# Substitutions in a nanobody against a peptidase inhibitor family I36 protein

The target is a peptidase inhibitor family I36 protein: MKLRMWPLCAVSALAMLFPVTAAQAAPAAAAPACPGGSVCFYSGSDYSGKSWEWTANSGYRDLPPALHDHVGSFVANTDACFIAYQPTEKRAVHNGDWRRDYRGDFGGRMDGVGPGHC

The starting nanobody, numbered sequentially rather than by an antibody scheme: QVQLVESGGALVQPGGSLRLSCAASGRTSSILVYRWYRQAPGKEREWVAYISVNYGRILYEDSVKGRFTISRDDARNTVYLQMNSLKPEDTAVYYCAALAVTMWGVVEYWGQGTQVTVSS

Predicted starting complex, target first:
């Protein structure tokens, strides 16, 4: 009685379609708006997680606690100097720069930001 | 442009406590972070702790965590290192350092050091 066995493949194919859509990245294919003269920082990749806007006219600033050693992405609409405090390292960043996934780079150890050149 | 002067180094017994001070003068408003380093005889200088100026972020090297406390008095431009449960391996010259903003970018200033000796 070969035709009593229903094709398990059809059921399996329908089951595979359910879970894929739950993970919503940040609004993310495009960076969120970031004002001119600012750098916008995000704790997650693809502009997700906690955010913080730094303006160049505020001078050198510590990153807020949520972002120290934990910058996952950024958009720069001004020149800036990114700083790690221990060990001390500096990275020049230019107006128009952006990174969607920065944690494995300097974002994983940076602690401060300032205007202009390093 | 920034001067740092450490004080409070002494001879203490194991298990004892000691408080180091670092007085900053000059362009102290340019300081981003204060740090303590130490250098034991025959060893490389090693980082101990830092405290940032804006948010007061504190970090310790693992071997001193739980025993040493860094703090800052803004009114006096002074940073402290409270050292408790001292061990012979804490014997070193302790240096205060500051990372500061200048017209050429961010640079580091150093004090002269203060000797801490932990010995019976």
């Amino acid at each position: 009685m070969k035709l009593r066995m229903w094709p398990l493949c059809a059921v399996s194919a329908l089951a595979m379609l359910f879970p894929v859509t739950a993970a919503q990245a940040a609004p993310a294919a495009a960076a969120p708006a970031c004002p001119g003269g600012s750098v916008c920082f995000y704790s997650g990749s693809d502009y997700s997680g906690k955010s913080w806007e730094w303006t160049a006219n505020s001078g050198y600033r510590d990153l807020p606690p949520a972002l120290h050693d934990h910058v996952g992405s950024f958009v720069a609409n001004t020149d800036a100097c990114f700083i790690a405090y221990q060990p001390t390292e500096k990275r020049a960043v230019h107006n128009g720069d952006w990174r969607r996934d920065y944690r494995g780079d300097f974002g994983g150890r940076m602690d401060g930001v300032g205007p202009g050149h390093c | 442009q920034v001067q740092l002067v450490e004080s409070g180094g002494a001879l203490v017994q194991p298990g004892g406590s000691l408080r180091l001070s670092c007085a900053a003068s000059g362009r102290t408003s340019s300081i981003l972070v204060y740090r303590w380093y130490r250098q034991a005889p025959g060893k490389e200088r090693e980082w101990v702790a830092y405290i940032s100026v804006n948010y007061g972020r504190i970090l310790y090297e693992d071997s001193v965590k739980g025993r040493f406390t860094i703090s800052r008095d803004d009114a006096r431009n002074t940073v402290y290192l409270q050292m408790n449960s001292l061990k012979p391996e804490d014997t070193a010259v302790y240096y205060c350092a500051a990372l500061a903003v200048t017209m050429w970018g961010v640079v580091e200033y150093w004090g002269q050091g203060t000797q801490v000796t932990v010995s019976s």

All structures and outcomes here are computed predictions, not measurements.

1. What is your verdict on Y55N: a help, a hindrance, or neither for predicted binding? Prediction: A major hindrance. In the starting design, our first baseline, Tyr55 in the binder's CDR2 loop lies against target Asp62, Leu63, Pro64 and Pro65, and its backbone hydrogen-bonds to Asp62. With asparagine there, the binder cannot be placed reliably on the target. A small polar amide probably cannot replace the ring's broad packing surface.

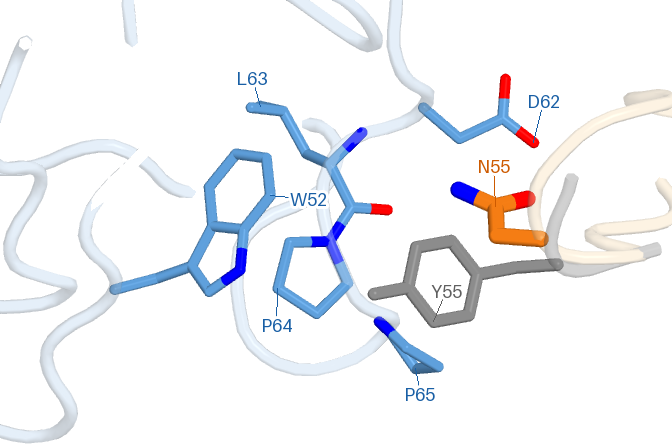
Y55N laid onto the earlier pose, with the old side chain gray, the new one orange, and target Trp52, Asp62, Leu63, Pro64 and Pro65 blue. In every panel, a dashed line is a polar contact in that particular model; the discussion ignores those that don't recur across predictions.

2. Is the binder expected to bind the target better with G56K? Prediction: No, about the same. Neither glycine nor lysine at this CDR2 position keeps a consistent contact with the target, which may be why a long, charged side chain makes so little difference. The baseline keeps Gly56.

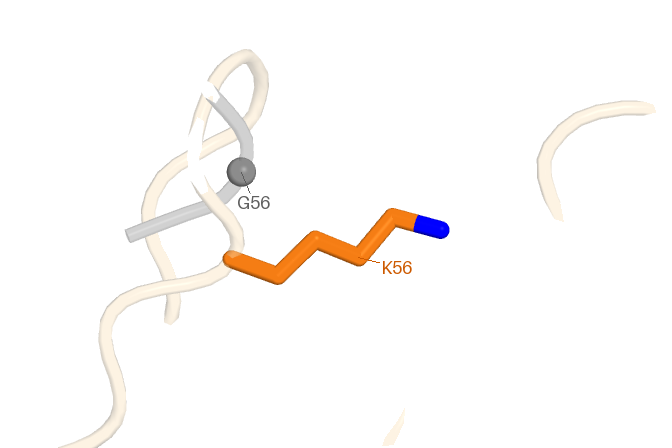
G56K, with no target residue near enough to be drawn.

3. Can you tell whether L32I leaves modelled binding better or worse than the baseline's? Prediction: Better. In CDR1, isoleucine rests against target Tyr60, as leucine does. Elsewhere, binder Arg57 loses its salt bridge to target Asp111, and binder Leu99 and Val106 lose their packing against target Tyr85 and Tyr60, respectively. These contacts do not explain the gain. L32I enters the baseline.

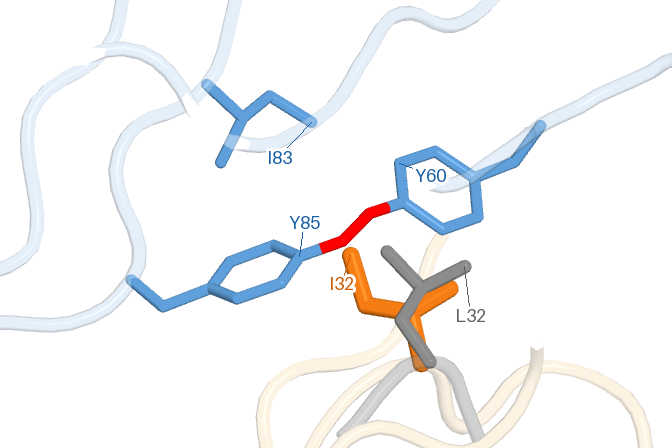
L32I with target Tyr60, Ile83 and Tyr85.

4. Is the Y50L/R57F variant an improvement over the baseline in predicted binding? Prediction: No, it's a step backward. In CDR2, Tyr50 touches target Tyr85 and Gln86, whereas leucine reaches only Tyr85. Phenylalanine at binder position 57 keeps arginine's contact with target His68 and adds Tyr85. Losing the Gln86 contact or the positive charge may outweigh that extra packing, but the trial cannot separate them. Neither substitution is kept.

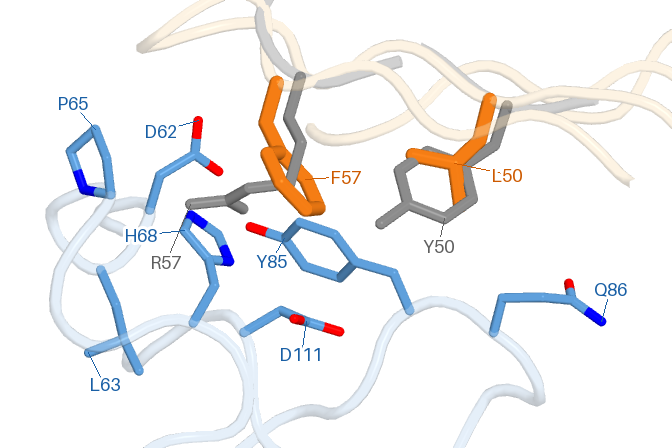
Y50L/R57F with target Asp62, His68, Tyr85, Gln86 and Asp111 among the residues drawn.

5. Is the I32L/R57K/M103Y variant modelled as a weaker or stronger partner for the target? Prediction: Stronger, it appears. The binder shifts its pose. The restored Leu32 meets target Asp62 and Tyr85 instead of Tyr60, and Lys57 trades arginine's packing against target His68 for a salt bridge to Asp69. In CDR3, where Met103 has no lasting contact, Tyr103 lies against target Gly59 and Pro115 and forms a backbone-to-backbone hydrogen bond with Tyr60. Binder Arg35 and Leu59 also gain contact with target Gln86, and binder Tyr55 with target His68, while binder Ser52 and Asn54 lose contacts with target Asp62. The CDR3 foothold and the charge pair plausibly help, though no substitution can be credited alone. All three join the baseline.

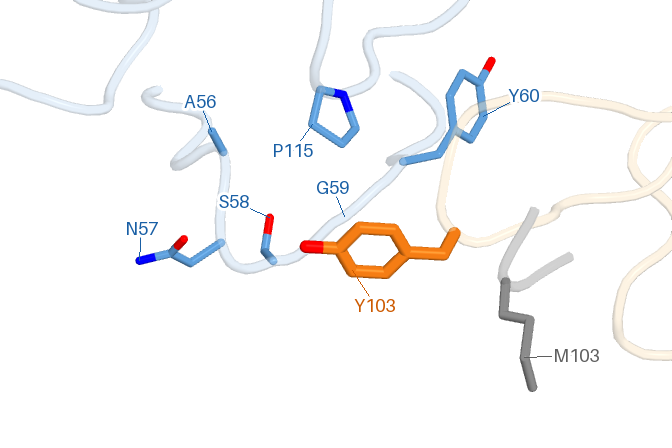
M103Y, with the old binder laid onto the new pose, beside target Ala56, Asn57, Ser58, Gly59, Tyr60 and Pro115.

6. True or false: V33M/Y55M/W104G weakens predicted binding? Prediction: True, it becomes much weaker. In the baseline, binder Val33 touches target Tyr85, and binder Trp104 touches target Pro115. Binder Tyr55 sits against target Pro65 and His68 and hydrogen-bonds to the His68 backbone. The variant yields no trustworthy pose. Removing two aromatic side chains is a likely cause, though Met33 may contribute. The baseline stands.

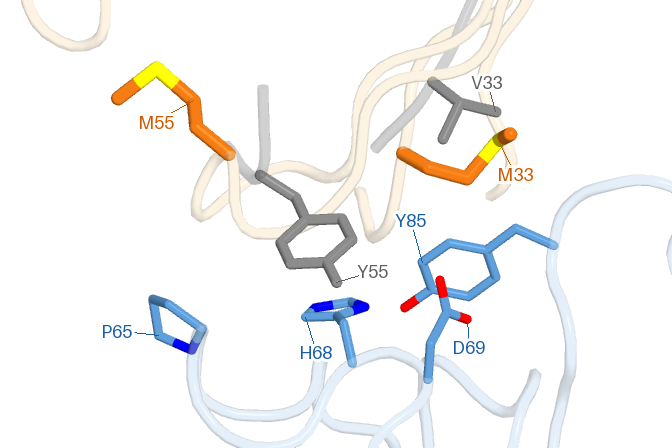
V33M and Y55M with target Pro65, His68, Asp69 and Tyr85.

7. Would you call Y55S/T102I/G105L a help, a hindrance, or neither for computed binding? Prediction: A severe hindrance. Ser55 keeps none of tyrosine's hold on target Pro65 and His68. In CDR3, Thr102 grazes target Tyr60 and Gly105 grazes Tyr60 and Ile83, but their replacements make no stable contact. Binder Tyr103 also lets go of target Gly59, Tyr60 and Pro115. New contacts from binder Leu32 to target Tyr60 and binder Asn54 to target Asp62 apparently cannot offset the loosening of both loops. The variant is set aside.

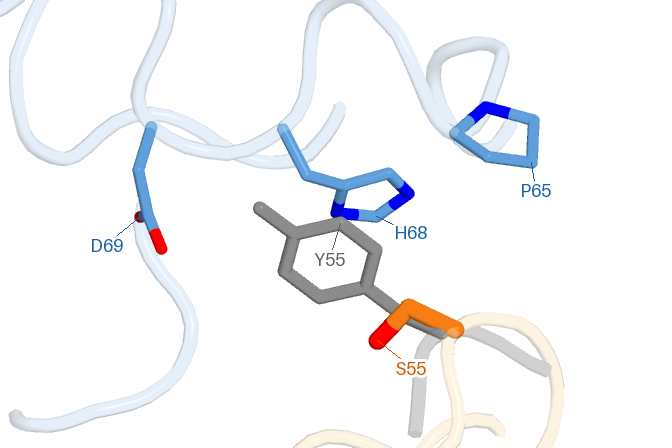
Y55S with target Pro65, His68 and Asp69.

8. Does the binder bind better in the model with Y55Q/T102Q? Prediction: No, worse. Gln55 still touches target His68 but lacks tyrosine's Pro65 contact and its hydrogen bond to the His68 backbone. Gln102, like threonine, only brushes target Tyr60, which binder Leu32 now contacts. The losses at position 55 seem the likelier cause, although the substitutions are not tested apart. Neither is carried forward.

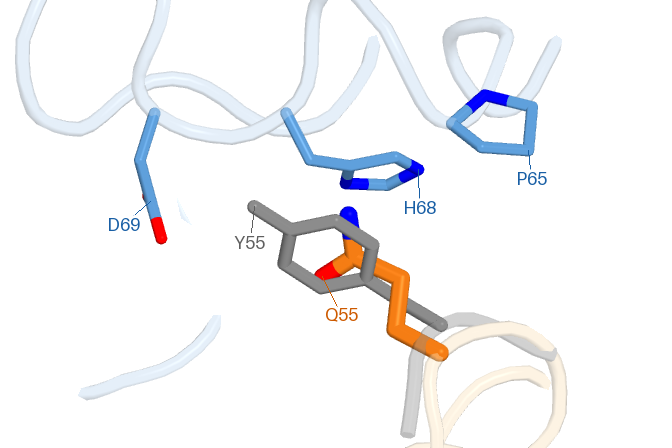
Y55Q with target Pro65, His68 and Asp69.

9. Does V33Y/R35S/Y50D leave predicted binding better or worse than the baseline's? Prediction: Far worse. All three original residues engage one target loop: Val33 meets its Tyr85, Tyr50 meets its Tyr85 and Gln86, and Arg35 hydrogen-bonds to its Gln86, Thr88 and Tyr85 backbone. No dependable pose emerges for the variant. Tyrosine may crowd position 33, serine is probably too short to replace arginine, and aspartate offers little packing surface, but their shares are unknown. The baseline is unchanged.

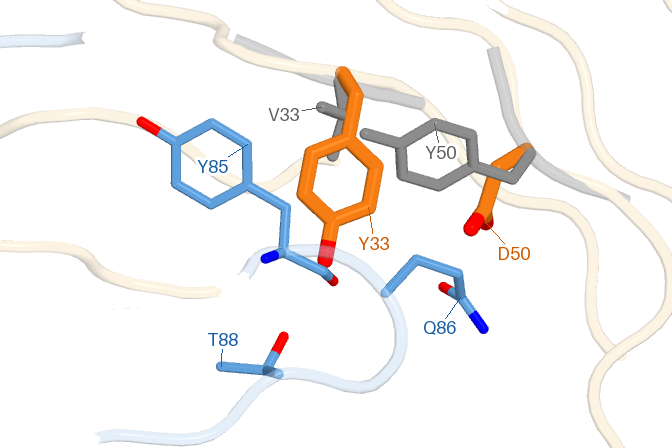
V33Y and Y50D laid onto the earlier pose, with target Tyr85, Gln86 and Thr88.

10. Is T102F expected to improve on the baseline's binding? Prediction: No, it's a step backward. Phenylalanine, like threonine, only skims target Tyr60. Its binder neighbours Tyr103 and Trp104 both lose target Pro115, while Tyr103 picks up target Ser58. The bulky ring seems to disturb CDR3 without adding useful contact of its own. Thr102 stays in the baseline.

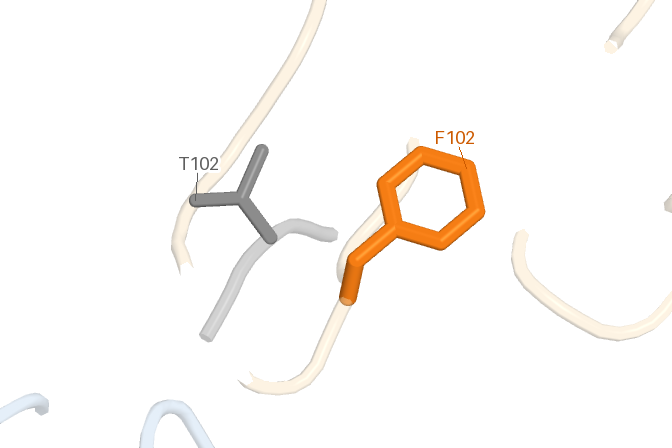
T102F, with no target residue close enough to appear.

11. Is the Y50N variant a weaker or stronger partner in the model? Prediction: Much weaker, it appears. Binder Tyr50 lies against target Tyr85 and Gln86, and with asparagine the binder's placement becomes uncertain. This trial isolates position 50 and, in line with the leucine variant in trial 4, suggests that a large ring is needed to span both target residues. Tyr50 is retained.

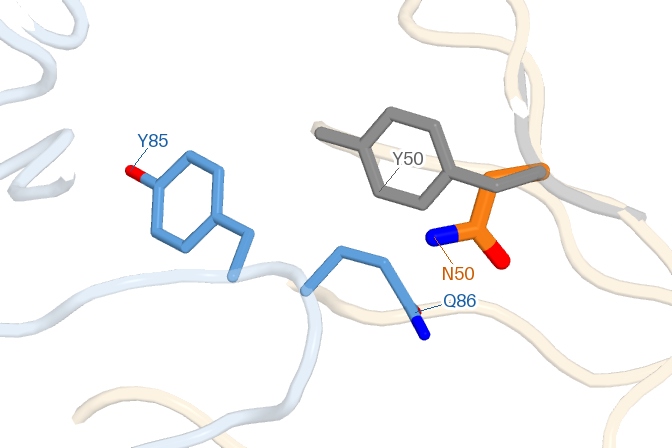
Y50N laid onto the earlier pose, with target Tyr85 and Gln86.

12. True or false: L99K makes the nanobody a weaker predicted binder? Prediction: True, and by a wide margin. Leu99 in CDR3 presses against target Tyr85, whereas lysine loses that contact and hardly reaches target Thr88. A nonpolar side chain suits an aromatic neighbour, and a charged amine is probably costly to shield from water here. The baseline keeps Leu99.

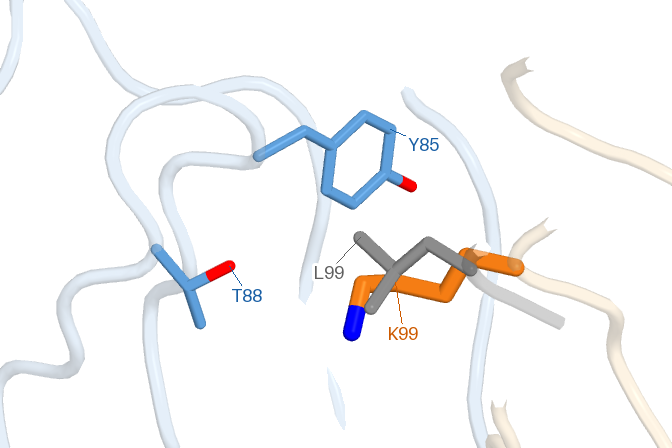
L99K with target Tyr85 and Thr88.

13. How would you judge Y55F/G105R for modelled binding: a help, a hindrance, or neither? Prediction: A hindrance. Phe55 preserves the packing against target Pro65 and His68 but, lacking a hydroxyl, drops the hydrogen bond to the His68 backbone. Arg105 keeps glycine's faint contact with target Tyr60 but not Ile83. Binder Tyr103 loses target Pro115 and gains a hydrogen bond to the backbone of target Asn57. Either the missing hydroxyl or the added bulk in CDR3 could be responsible, and neither substitution is kept.

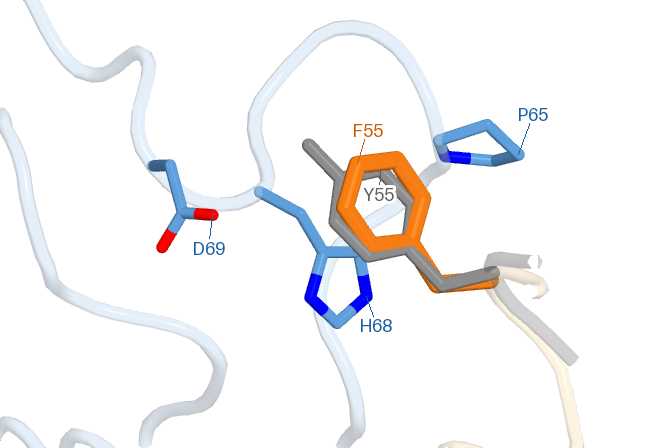
Y55F with target Pro65, His68 and Asp69.

14. Is the binder predicted to bind better with V33I? Prediction: No, about the same. Valine and isoleucine both rest against target Tyr85 from CDR1. The position seems to accept a slightly larger branched, nonpolar side chain without profiting from it. Val33 remains.

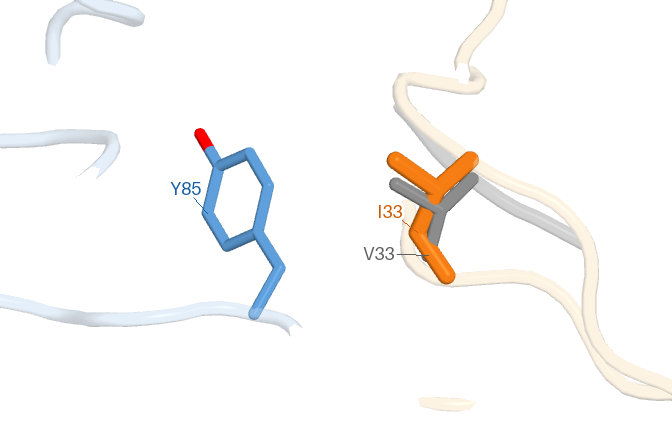
V33I with target Tyr85.

15. Can you say whether V101P/T102I leaves computed binding better or worse than the baseline's? Prediction: Better. In CDR3, Pro101 lies against target Tyr60 as valine does, and Ile102 touches it as lightly as threonine does, so these contacts do not account for the gain. Proline restricts the backbone and might steady the loop in its bound shape, but neither substitution is tested alone. Both enter the baseline.

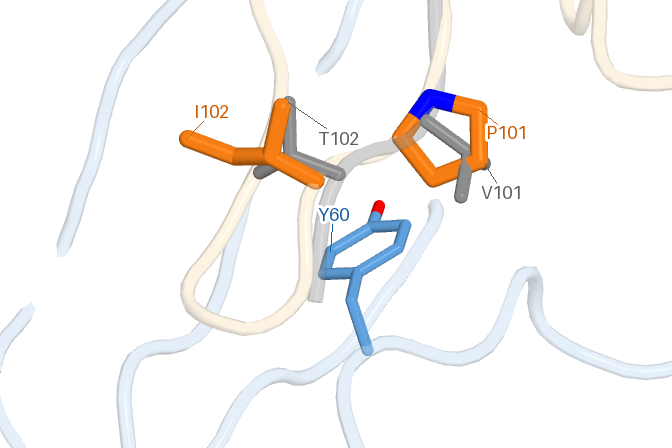
V101P/T102I with target Tyr60.

16. Is the I102D/Y103N/V106L variant an improvement in predicted binding? Prediction: No, it's a large step backward. Asp102 loses the light touch on target Tyr60, and Asn103 loses tyrosine's packing against target Gly59 and Pro115 along with the backbone bond to Tyr60. Leu106 keeps valine's contacts with target Tyr60 and Ile83 and adds Lys90. The pose moves, with binder Leu32 switching from target Asp62 to Tyr60 and binder Tyr55 losing the hydrogen bond to target Asp111 that it makes in this baseline. Detachment of the more polar CDR3 tip is a plausible explanation. The baseline holds.

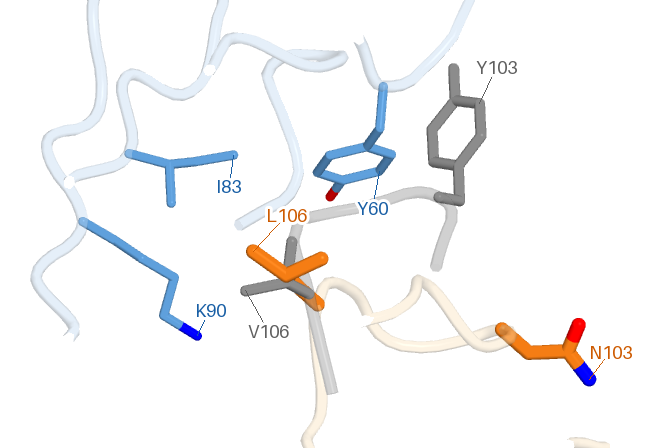
Y103N and V106L, with the old binder laid onto the new pose, beside target Tyr60, Ile83 and Lys90.

17. Should we expect Y55R/L99V/G105R to make a weaker or stronger partner for the target? Prediction: Far weaker, it appears. Arg55 keeps target His68 and forms a salt bridge with Asp69, but gives up tyrosine's contacts with Pro65 and Asp111. The shorter Val99 no longer reaches target Tyr85, and Arg105 lacks glycine's slight contact with target Tyr60 and Ile83. As in trial 7, binder Tyr103 disengages while binder Leu32 and Asn54 gain target Tyr60 and Asp62, respectively. A new charge pair seems poor compensation for so much lost packing. Nothing is carried forward.

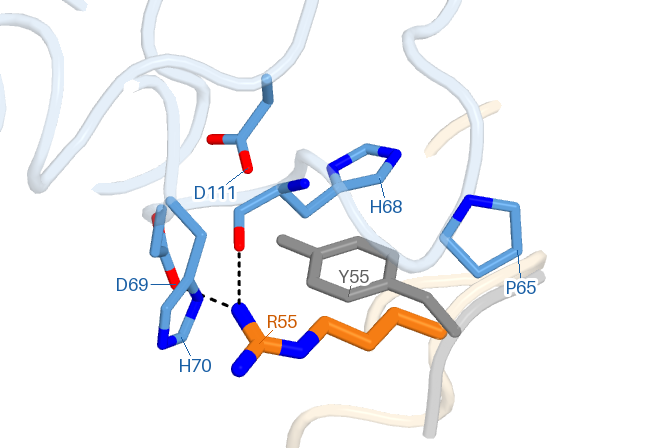
Y55R with target Pro65, His68, Asp69, His70 and Asp111.

18. True or false: G105L weakens modelled binding? Prediction: True, it becomes weaker. Gly105 skims target Tyr60 and Ile83, while leucine settles against neither. Binder Tyr103 loses target Gly59 and the backbone bond to Tyr60. Binder Leu32 gains target Tyr60, and binder Tyr55 moves its hydrogen bond from target Asp111 to the His68 backbone. Glycine's small size or backbone freedom may be what lets CDR3 seat closely. Gly105 stays.

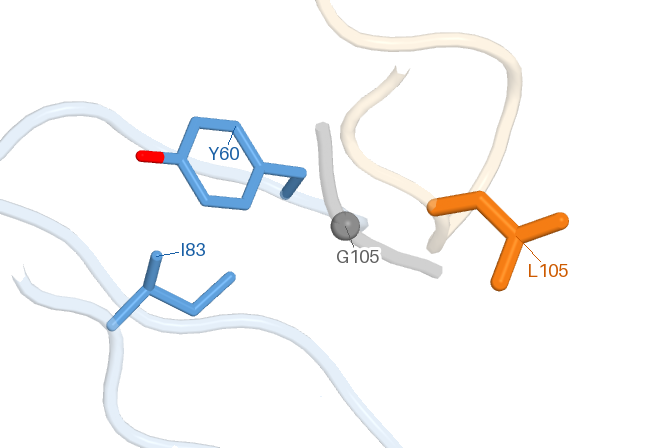
G105L with target Tyr60 and Ile83.

19. What is your verdict on G105D: a help, a hindrance, or neither for predicted binding? Prediction: A hindrance. Aspartate exchanges glycine's faint contacts with target Tyr60 and Ile83 for a salt bridge to Lys90. Binder Leu32 gains target Tyr60, but binder Tyr103 loses target Pro115. As with leucine and arginine, a side chain at position 105 comes with lost contacts at Tyr103, suggesting that loop shape matters more than the added charge pair. The baseline keeps glycine.

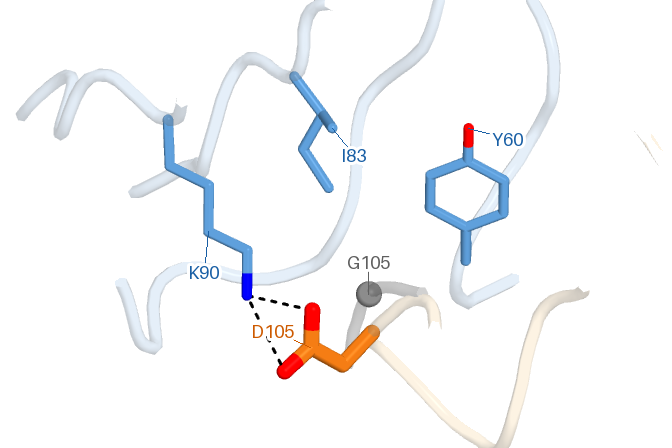
G105D with target Tyr60, Ile83 and Lys90.

The best design overall is the baseline from trial 15. It differs from the start by R57K/V101P/T102I/M103Y, has a confidently modelled interface, and is predicted to bind far better than the starting nanobody.

Its sequence is: QVQLVESGGALVQPGGSLRLSCAASGRTSSILVYRWYRQAPGKEREWVAYISVNYGKILYEDSVKGRFTISRDDARNTVYLQMNSLKPEDTAVYYCAALAPIYWGVVEYWGQGTQVTVSS

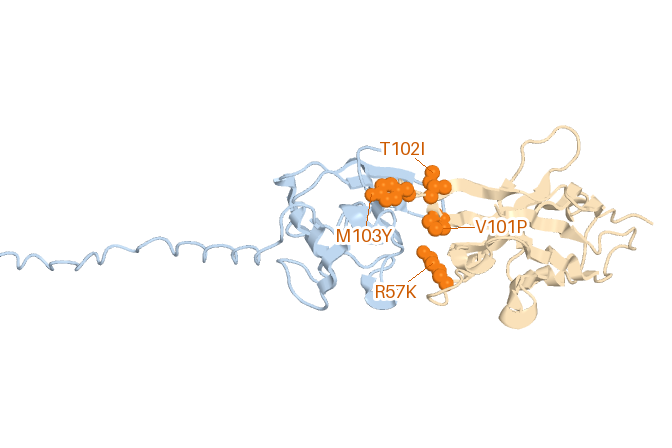
The whole final complex, with the target pale blue, the binder pale orange, and side chains that differ from the start as orange spheres.

Against this target, the predictions favor a binder that surrounds target Tyr85 with nonpolar and aromatic side chains: leucine at 99, valine or isoleucine at 33, and tyrosine at 50. Binder Arg35 supplies hydrogen bonds to the same target loop, and binder Trp47 and Leu59 rest against its Gln86. Binder Leu32 also meets Tyr85 in the final pose, although isoleucine ranks higher in the starting background.

In CDR2, they favor tyrosine at 55, with a ring for target Pro65 and His68 and a hydroxyl for hydrogen bonding. Every variant that replaces it ranks lower, though only asparagine is tested alone. Lysine at 57 offers a positive charge to target Asp69. In CDR3, the favored arrangement gathers Pro101, Tyr103 and Val106 around target Tyr60, with Ile102 at the edge and glycine at 105. The support for Lys57, Pro101, Ile102 and Tyr103 comes from combined substitutions.

The predictions disfavor small polar residues in place of the binder's interface tyrosines, lysine at 99, phenylalanine at 102 and every side chain tried at 105. They also weigh against gaining a salt bridge at the cost of the packing made by binder Tyr55 or Tyr103.